The starting design is an 80-residue minibinder that lays its first strand alongside a strand of the target, an RlpA-like double-psi beta-barrel domain-containing protein from Dothideomycetes. All structures and binding outcomes here are computed predictions, not measurements.

Target: MQFLAIATLFGLAVATPMVEKRGPTHNGIATYYTQNGNAGSCGEYHNDGDYIVAISQQKPFTYNAHCGQTVTIKNTGGGGGDNHGVGRTINARVVDTCPECDPNHLDLSTGAFKALAGELQPLGQFNIEWHLN

Starting design: MLTLEEIRALPSSLVLTEEEAEAIGNRIRELVLAENPDAFVQKKKKYYPGNRKALNVYVYIPGPDGEIVELIERFELRLQ

Folding the sequences together gives this model.
């Protein structure tokens, strides 16, 4: 039994493009830290020049639930006159926990901080917009 | 050798060398783990506006089901 059913559908089945999955947008601050030769809470050692972050453990986040997730981070200004990177965006990876961070605060590696803002000091912190991917 | 009570009593104005702060941080780890072998102790060097920096020591314990670790104590050891 052969089915030669040529059904001419006047509706096209268009494959929708995959929408990039991402979490909600957070508006907060960036600070920086160094591992100082110690593993982060995810149990990994990294160079401080790598693009890595520590994330809050306060709701909606949970300790170590985000290890290995990437984050997209935009410099939205602030931090006084030494913020050289307003408008810059980077991707980084969550490898650690920041216990004193509120949910909107990311603690960046020195590599990530420099990439976003140009210099570490005397800036020390600046405003960011970010989301988990 | 310092006890945890003596470490907690250090003045907040005390500024340490990196070597002194590392020694105190290692002592904190030793004392905490002796009391609770399941504790997780993390040291990080933190940087703040105005060129202020510290060695922070975080003490976590596992929650009842082992899923969640809870921060139970933070030590801020101010650096030069």
């Amino acid at each position: 039994m052969q089915f030669l059913a040529i059904a001419t559908l006047f509706g096209l089945a268009v494959a929708t493009p995959m929408v990039e999955k991402r979490g909600p947008t957070h508006n907060g601050i960036a600070t920086y830290y160094t591992q100082n030769g110690n593993a982060g809470s995810c149990g990994e050692y990294h160079n401080d020049g790598d693009y890595i972050v520590a994330i809050s453990q306060q709701k909606p986040f949970t300790y170590n639930a985000h290890c290995g997730q990437t984050v997209t981070i935009k410099n939205t200004g602030g931090g006084g006159g030494d913020n050289h990177g307003v408008g810059r965006t980077i991707n980084a990876r969550v490898v650690d926990t920041c216990p004193e961070c509120d949910p909107n605060h990311l603690d960046l590696s020195t590599g990530a901080f420099k990439a976003l803002a140009g210099e570490l000091q005397p800036l020390g912190q600046f405003n960011i917009e970010w989301h988990l991917n | 050798m310092l006890t945890l009570e003596e470490i907690r009593a250090l003045p907040s104005s005390l500024v340490l060398t990196e070597e002194e702060a590392e020694a105190i941080g290692n002592r904190i780890r030793e004392l905490v783990l002796a009391e609770n072998p399941d504790a997780f102790v993390q040291k990080k060097k933190k940087y703040y506006p105005g060129n202020r920096k510290a060695l922070n020591v975080y003490v976590y314990i596992p929650g009842p089901d082992g899923e969640i670790v809870e921060l139970i104590e933070r030590f801020e050891l101010r650096l030069q």

Residues belong to the binder unless marked as the target's. On the first strand, Lys45 pairs backbones with target Thr34, and Tyr47 rests against target Tyr32, Tyr33 and Thr34. Lys44 forms a salt bridge with target Asp96, as Lys46 does with target Glu100 and Asp107. From the other strands, Tyr58, Tyr60 and Val69 together cover target Tyr63 and Pro99.

## Candidate 1: Leu71Phe

Leu71Phe improves predicted binding over the start. On the third strand, leucine only grazes target Gln57 and Pro99, whereas phenylalanine packs against the proline. Aromatic faces suit proline rings, which probably explains the gain. The swap is kept.

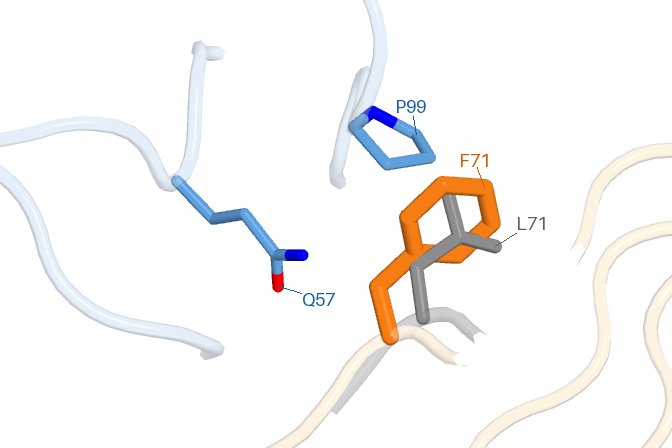
Leu71Phe, with the old side chain gray, the new one orange, and target Gln57 and Pro99 blue. These views use one predicted model apiece and draw its polar contacts as dashes; the text follows the consensus of the predictions, so the two can differ.

## Candidate 2: Lys43Gly

The predicted effect of Lys43Gly is favorable, and it carries forward. This first-strand position keeps its backbone hydrogen bond to target Asn38. Elsewhere, Arg74 gains a salt bridge with target Glu100, but the local contacts do not explain the improvement.

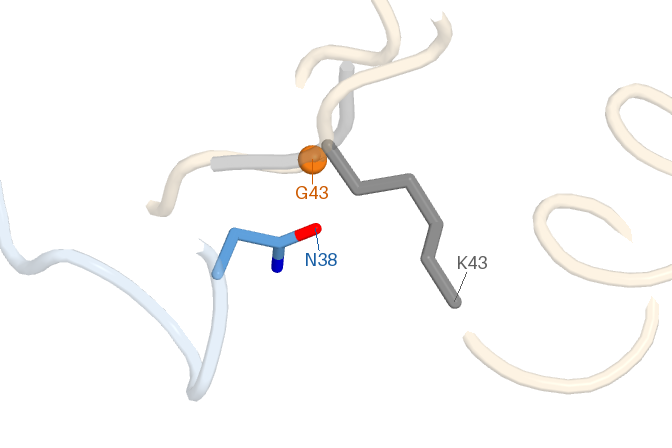
Lys43Gly beside target Asn38.

## Candidate 3: Tyr60Trp

After Tyr60Trp, predicted binding is reduced. Tryptophan preserves the second-strand tyrosine's packing against target Tyr63 and Pro99, and also reaches target Thr97 and hydrogen-bonds to target Gln57. The cause of the loss is unclear, but extra contacts evidently need not help. Tyr60 stays.

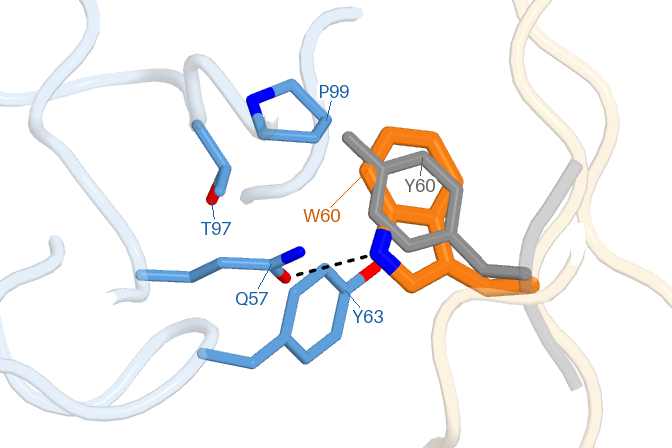
Tyr60Trp among target Gln57, Tyr63, Thr97 and Pro99.

## Candidate 4: Val69Met

With Val69Met, the binder is expected to outbind the best design so far. Both side chains reach from the third strand to target Tyr63, but flexible methionine may fit the ring better. Ile68 also gains contact with target Thr62, while Arg74 lets go of target Glu100. Met69 is kept.

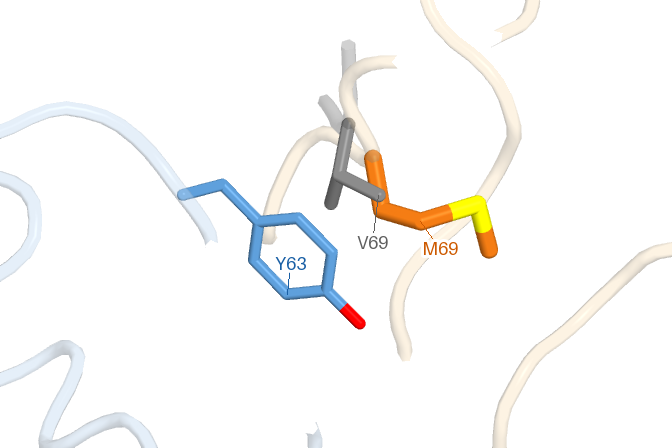
Val69Met beside target Tyr63.

## Candidate 5: Gln42Asn

Gln42Asn greatly weakens predicted binding. The first-strand glutamine hydrogen-bonds to both target Asp96 and the backbone of target Ala39. Asparagine, one carbon shorter, holds only the aspartate, suggesting that reach matters here. Although Phe40 gains contact with target Gly40, the swap is dropped.

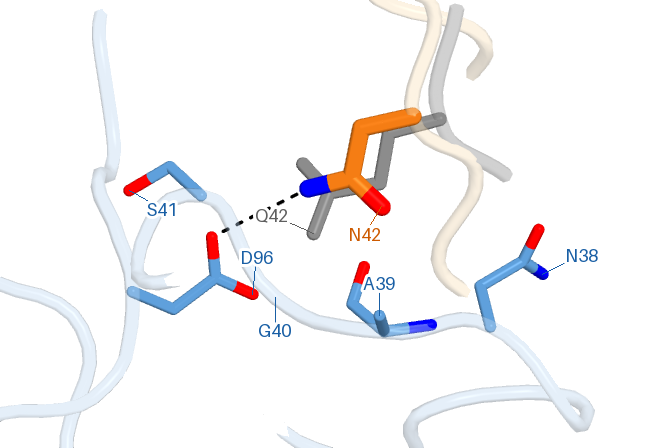
Gln42Asn near target Ala39, Gly40, Ser41 and Asp96.

## Candidate 6: Lys45Asn

The modelled effect of Lys45Asn is neutral. Backbone pairing with target Thr34 and packing against target Asn36 both persist. A new hydrogen bond to that threonine may be offset by one lost between Glu22 and target Asn36. The best design so far is unchanged.

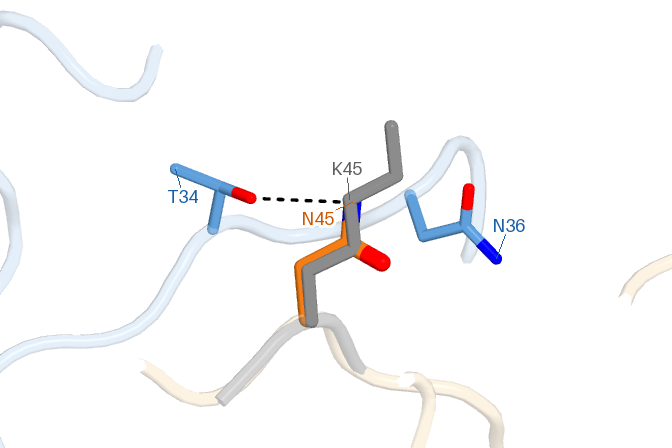
Lys45Asn with target Thr34 and Asn36.

## Candidate 7: Tyr58Gln

After Tyr58Gln, computed binding falls sharply. The second-strand tyrosine lies against target Pro99 and Glu100 and hydrogen-bonds to the glutamate, while glutamine retains only the proline contact. The site seems to favor a ring with a polar tip, and Tyr58 stays.

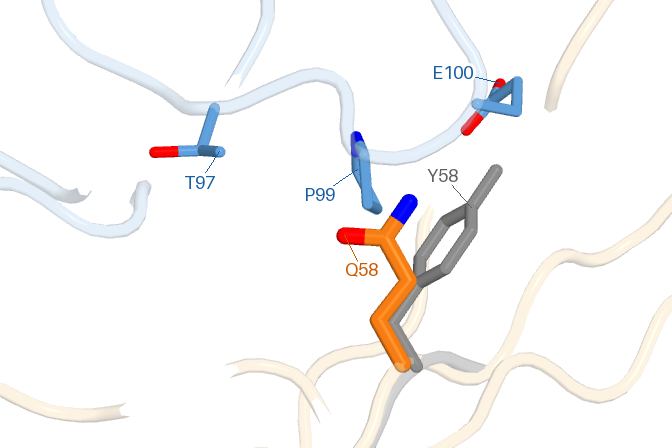
Tyr58Gln near target Thr97, Pro99 and Glu100.

## Candidate 8: Positions 43, 45, 48 and 68

With Gly43Lys, Lys45Asn, Tyr48Lys and Ile68Pro together, the binder is predicted to outbind the best design so far. On the first strand, the restored Lys43 adds packing against target Asn36, while Asn45 gives up that contact and adds a hydrogen bond to target Thr34. Where Tyr48 only brushes target Gln121, Lys48 bonds to it through the backbone, as Gly50 now does too.

In a loop, Pro68 keeps isoleucine's contact with target Thr62 and also meets the ring of target Tyr63. All four swaps carry forward, and none can be credited individually. Lys45Asn, the only one tried alone on the same design, is neutral by itself.

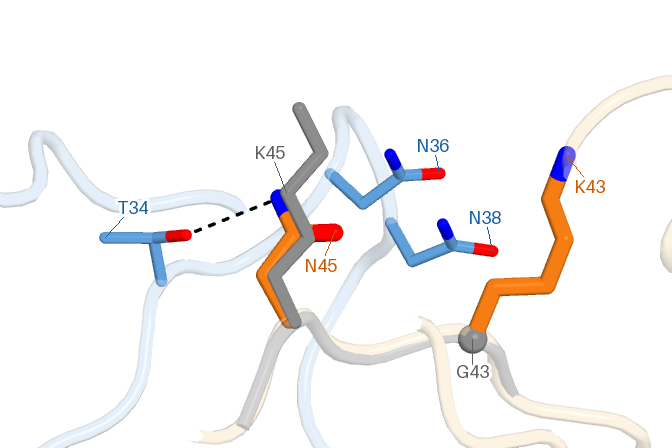
Lys45Asn and Gly43Lys with target Thr34, Asn36 and Asn38.

## Candidate 9: Arg74Lys

Arg74Lys has essentially no effect on predicted binding. On the third strand, arginine's glancing contact with target Glu100 becomes a lysine salt bridge. Pairing charges means shedding water, which may cancel the benefit. Arg74 remains.

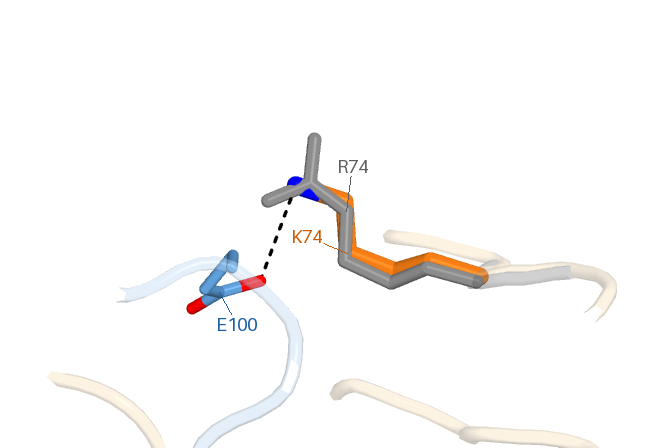
Arg74Lys beside target Glu100.

## Candidate 10: Pro49Gln

The computed effect of Pro49Gln is neutral. Either loop residue lies against target Gly124 and Gln125, and glutamine adds a hydrogen bond to the backbone of target Leu123. Losing proline's rigidity may offset that bond. Pro49 stays.

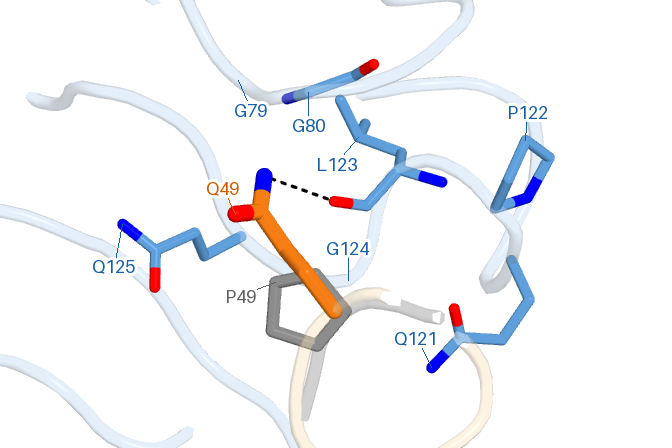
Pro49Gln near target Leu123, Gly124 and Gln125.

## Candidate 11: Arg29Glu

After Arg29Glu, predicted binding is about the same. Arginine on the second helix hydrogen-bonds to target Asn38, while glutamate finds no lasting partner on the target. That bond appears dispensable, but the swap is not adopted.

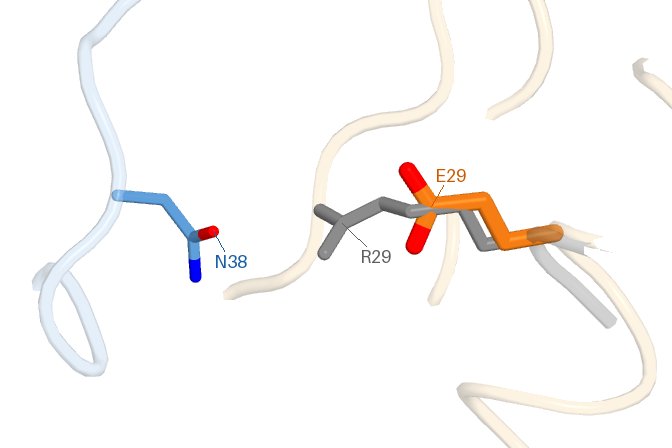
Arg29Glu near target Asn38.

## Candidate 12: Asn51His

With Asn51His, the binder is expected to underperform the best design so far. The loop asparagine packs against target Gln121 and makes a backbone hydrogen bond to it, but histidine holds neither contact. Bonds to target Asn38 and Ala39 also disappear, suggesting a wider shift in the pose. Asn51 stays.

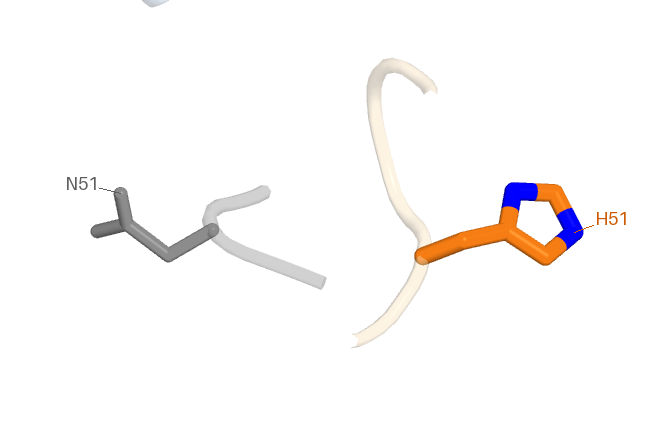
Asn51His, with the old binder laid onto the new pose and no target residue close enough to draw.

## Candidate 13: Asn51Tyr

Asn51Tyr leaves modelled binding roughly unchanged and is not kept. Tyrosine preserves both contacts with target Gln121 and adds packing against target Pro122. Since a large ring fits, histidine's setback more likely reflects lost contacts than bulk.

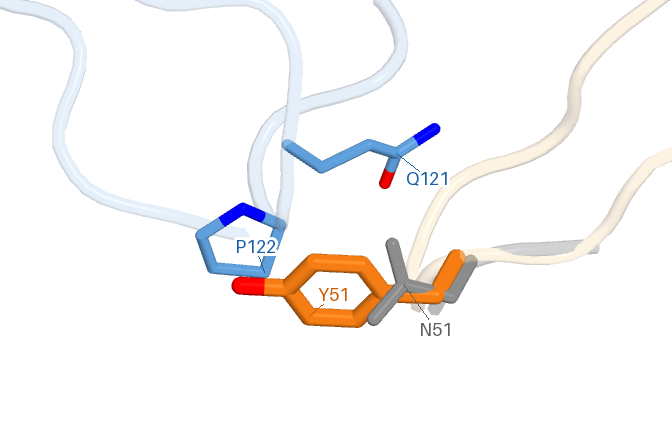
Asn51Tyr with target Gln121 and Pro122.

## Candidate 14: Lys43Glu

The predicted effect of Lys43Glu is neutral. Packing against target Asn36 becomes a hydrogen bond, and the backbone bond to target Asn38 survives. Charge seems to matter little here, and Lys43 remains.

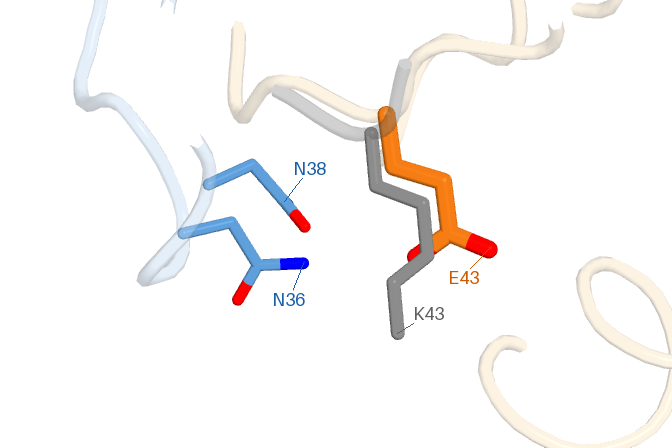
Lys43Glu with target Asn36 and Asn38.

## Candidate 15: Positions 43, 47, 56 and 58

After Lys43Arg, Tyr47Lys, Asn56Thr and Tyr58Arg, predicted binding is greatly reduced. The binder cannot be placed reliably, so its new contacts are unknown. These swaps on the first two strands remove the rings that lie against target Tyr32, Tyr33 and Pro99. That is a plausible cause, though no single swap can be blamed. All four are dropped.

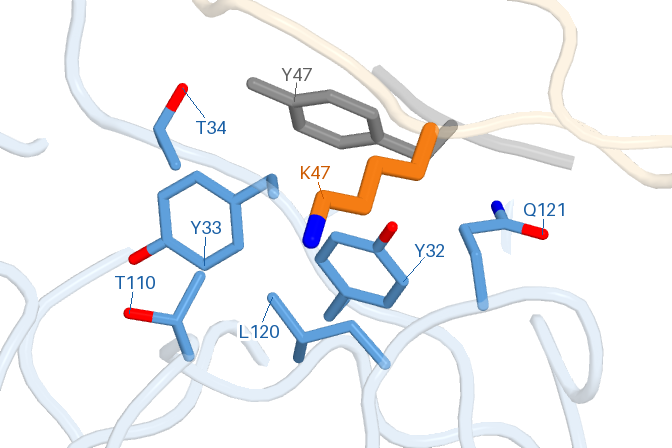
Tyr47Lys near target Tyr32, Tyr33 and Thr34, with the candidate laid onto the earlier design's pose.

## Candidate 16: Positions 40, 42, 44 and 69

With Phe40Leu, Gln42Leu, Lys44Gln and Met69Trp, the binder is predicted to trail the best design so far. On the first strand, position 40 shifts from target Ser41 to target Tyr63. Leu42 trades hydrogen bonds to target Ala39 and Asp96 for packing against target Gly40 and Ser41, and Gln44 replaces the salt bridge to that aspartate with a hydrogen bond. Trp69, like methionine, meets target Tyr63.

Poorer pairing with the aspartate may contribute, but Lys46 also loses its bridge to target Glu100, and the effects cannot be separated. None of the swaps is kept.

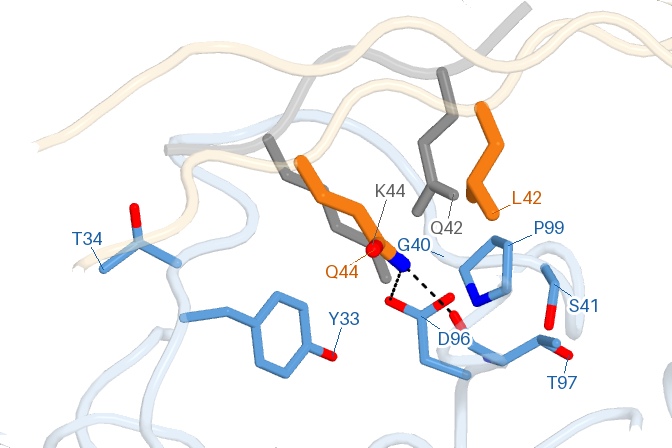
Lys44Gln and Gln42Leu among target Tyr33, Gly40, Ser41, Asp96 and Thr97.

## Candidate 17: Lys43Ala

Lys43Ala makes little difference to predicted binding and is not adopted. Alanine loses the packing against target Asn36 but keeps the backbone bond to target Asn38, again suggesting that this position works mainly through its backbone.

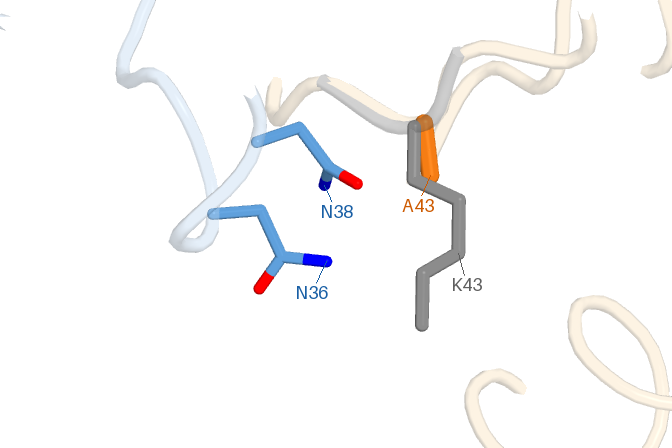
Lys43Ala with target Asn36 and Asn38.

## What the predictions favor

The overall best is candidate 8, predicted to bind far better than the start, with a confidently modelled interface. It carries Lys45Asn, Tyr48Lys, Ile68Pro, Val69Met and Leu71Phe, with position 43 back at lysine.

Final design: MLTLEEIRALPSSLVLTEEEAEAIGNRIRELVLAENPDAFVQKKNKYKPGNRKALNVYVYIPGPDGEPMEFIERFELRLQ

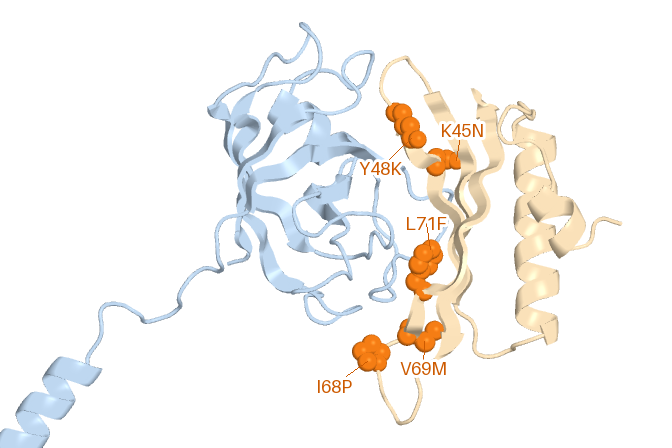
The final complex, with the target pale blue, the binder pale orange, and side chains that differ from the start as orange spheres.

The predictions favor a first strand paired with target Thr34 and carrying long polar side chains: Gln42 spanning target Ala39 and Asp96, and Lys44 and Lys46 facing the target's acidic residues. Tyr47 covers target Tyr32 and Tyr33, and the backbone just beyond it holds target Gln121. The case for Tyr47 and the two lysines rests mainly on contacts, since none is changed alone.

Around target Pro99, the preference is aromatic, with tyrosines at 58 and 60 and phenylalanine at 71. Against target Tyr63, methionine at 69 is favored over valine. Positions 29, 43, 45, 49 and 74 tolerate the single swaps tried.

The predictions argue against shortening Gln42, removing the ring of Tyr58, enlarging Tyr60 to tryptophan, or placing histidine at 51. An extra hydrogen bond or salt bridge often brings no predicted gain, so they favor preserving the central polar contacts while refining the packing beside them.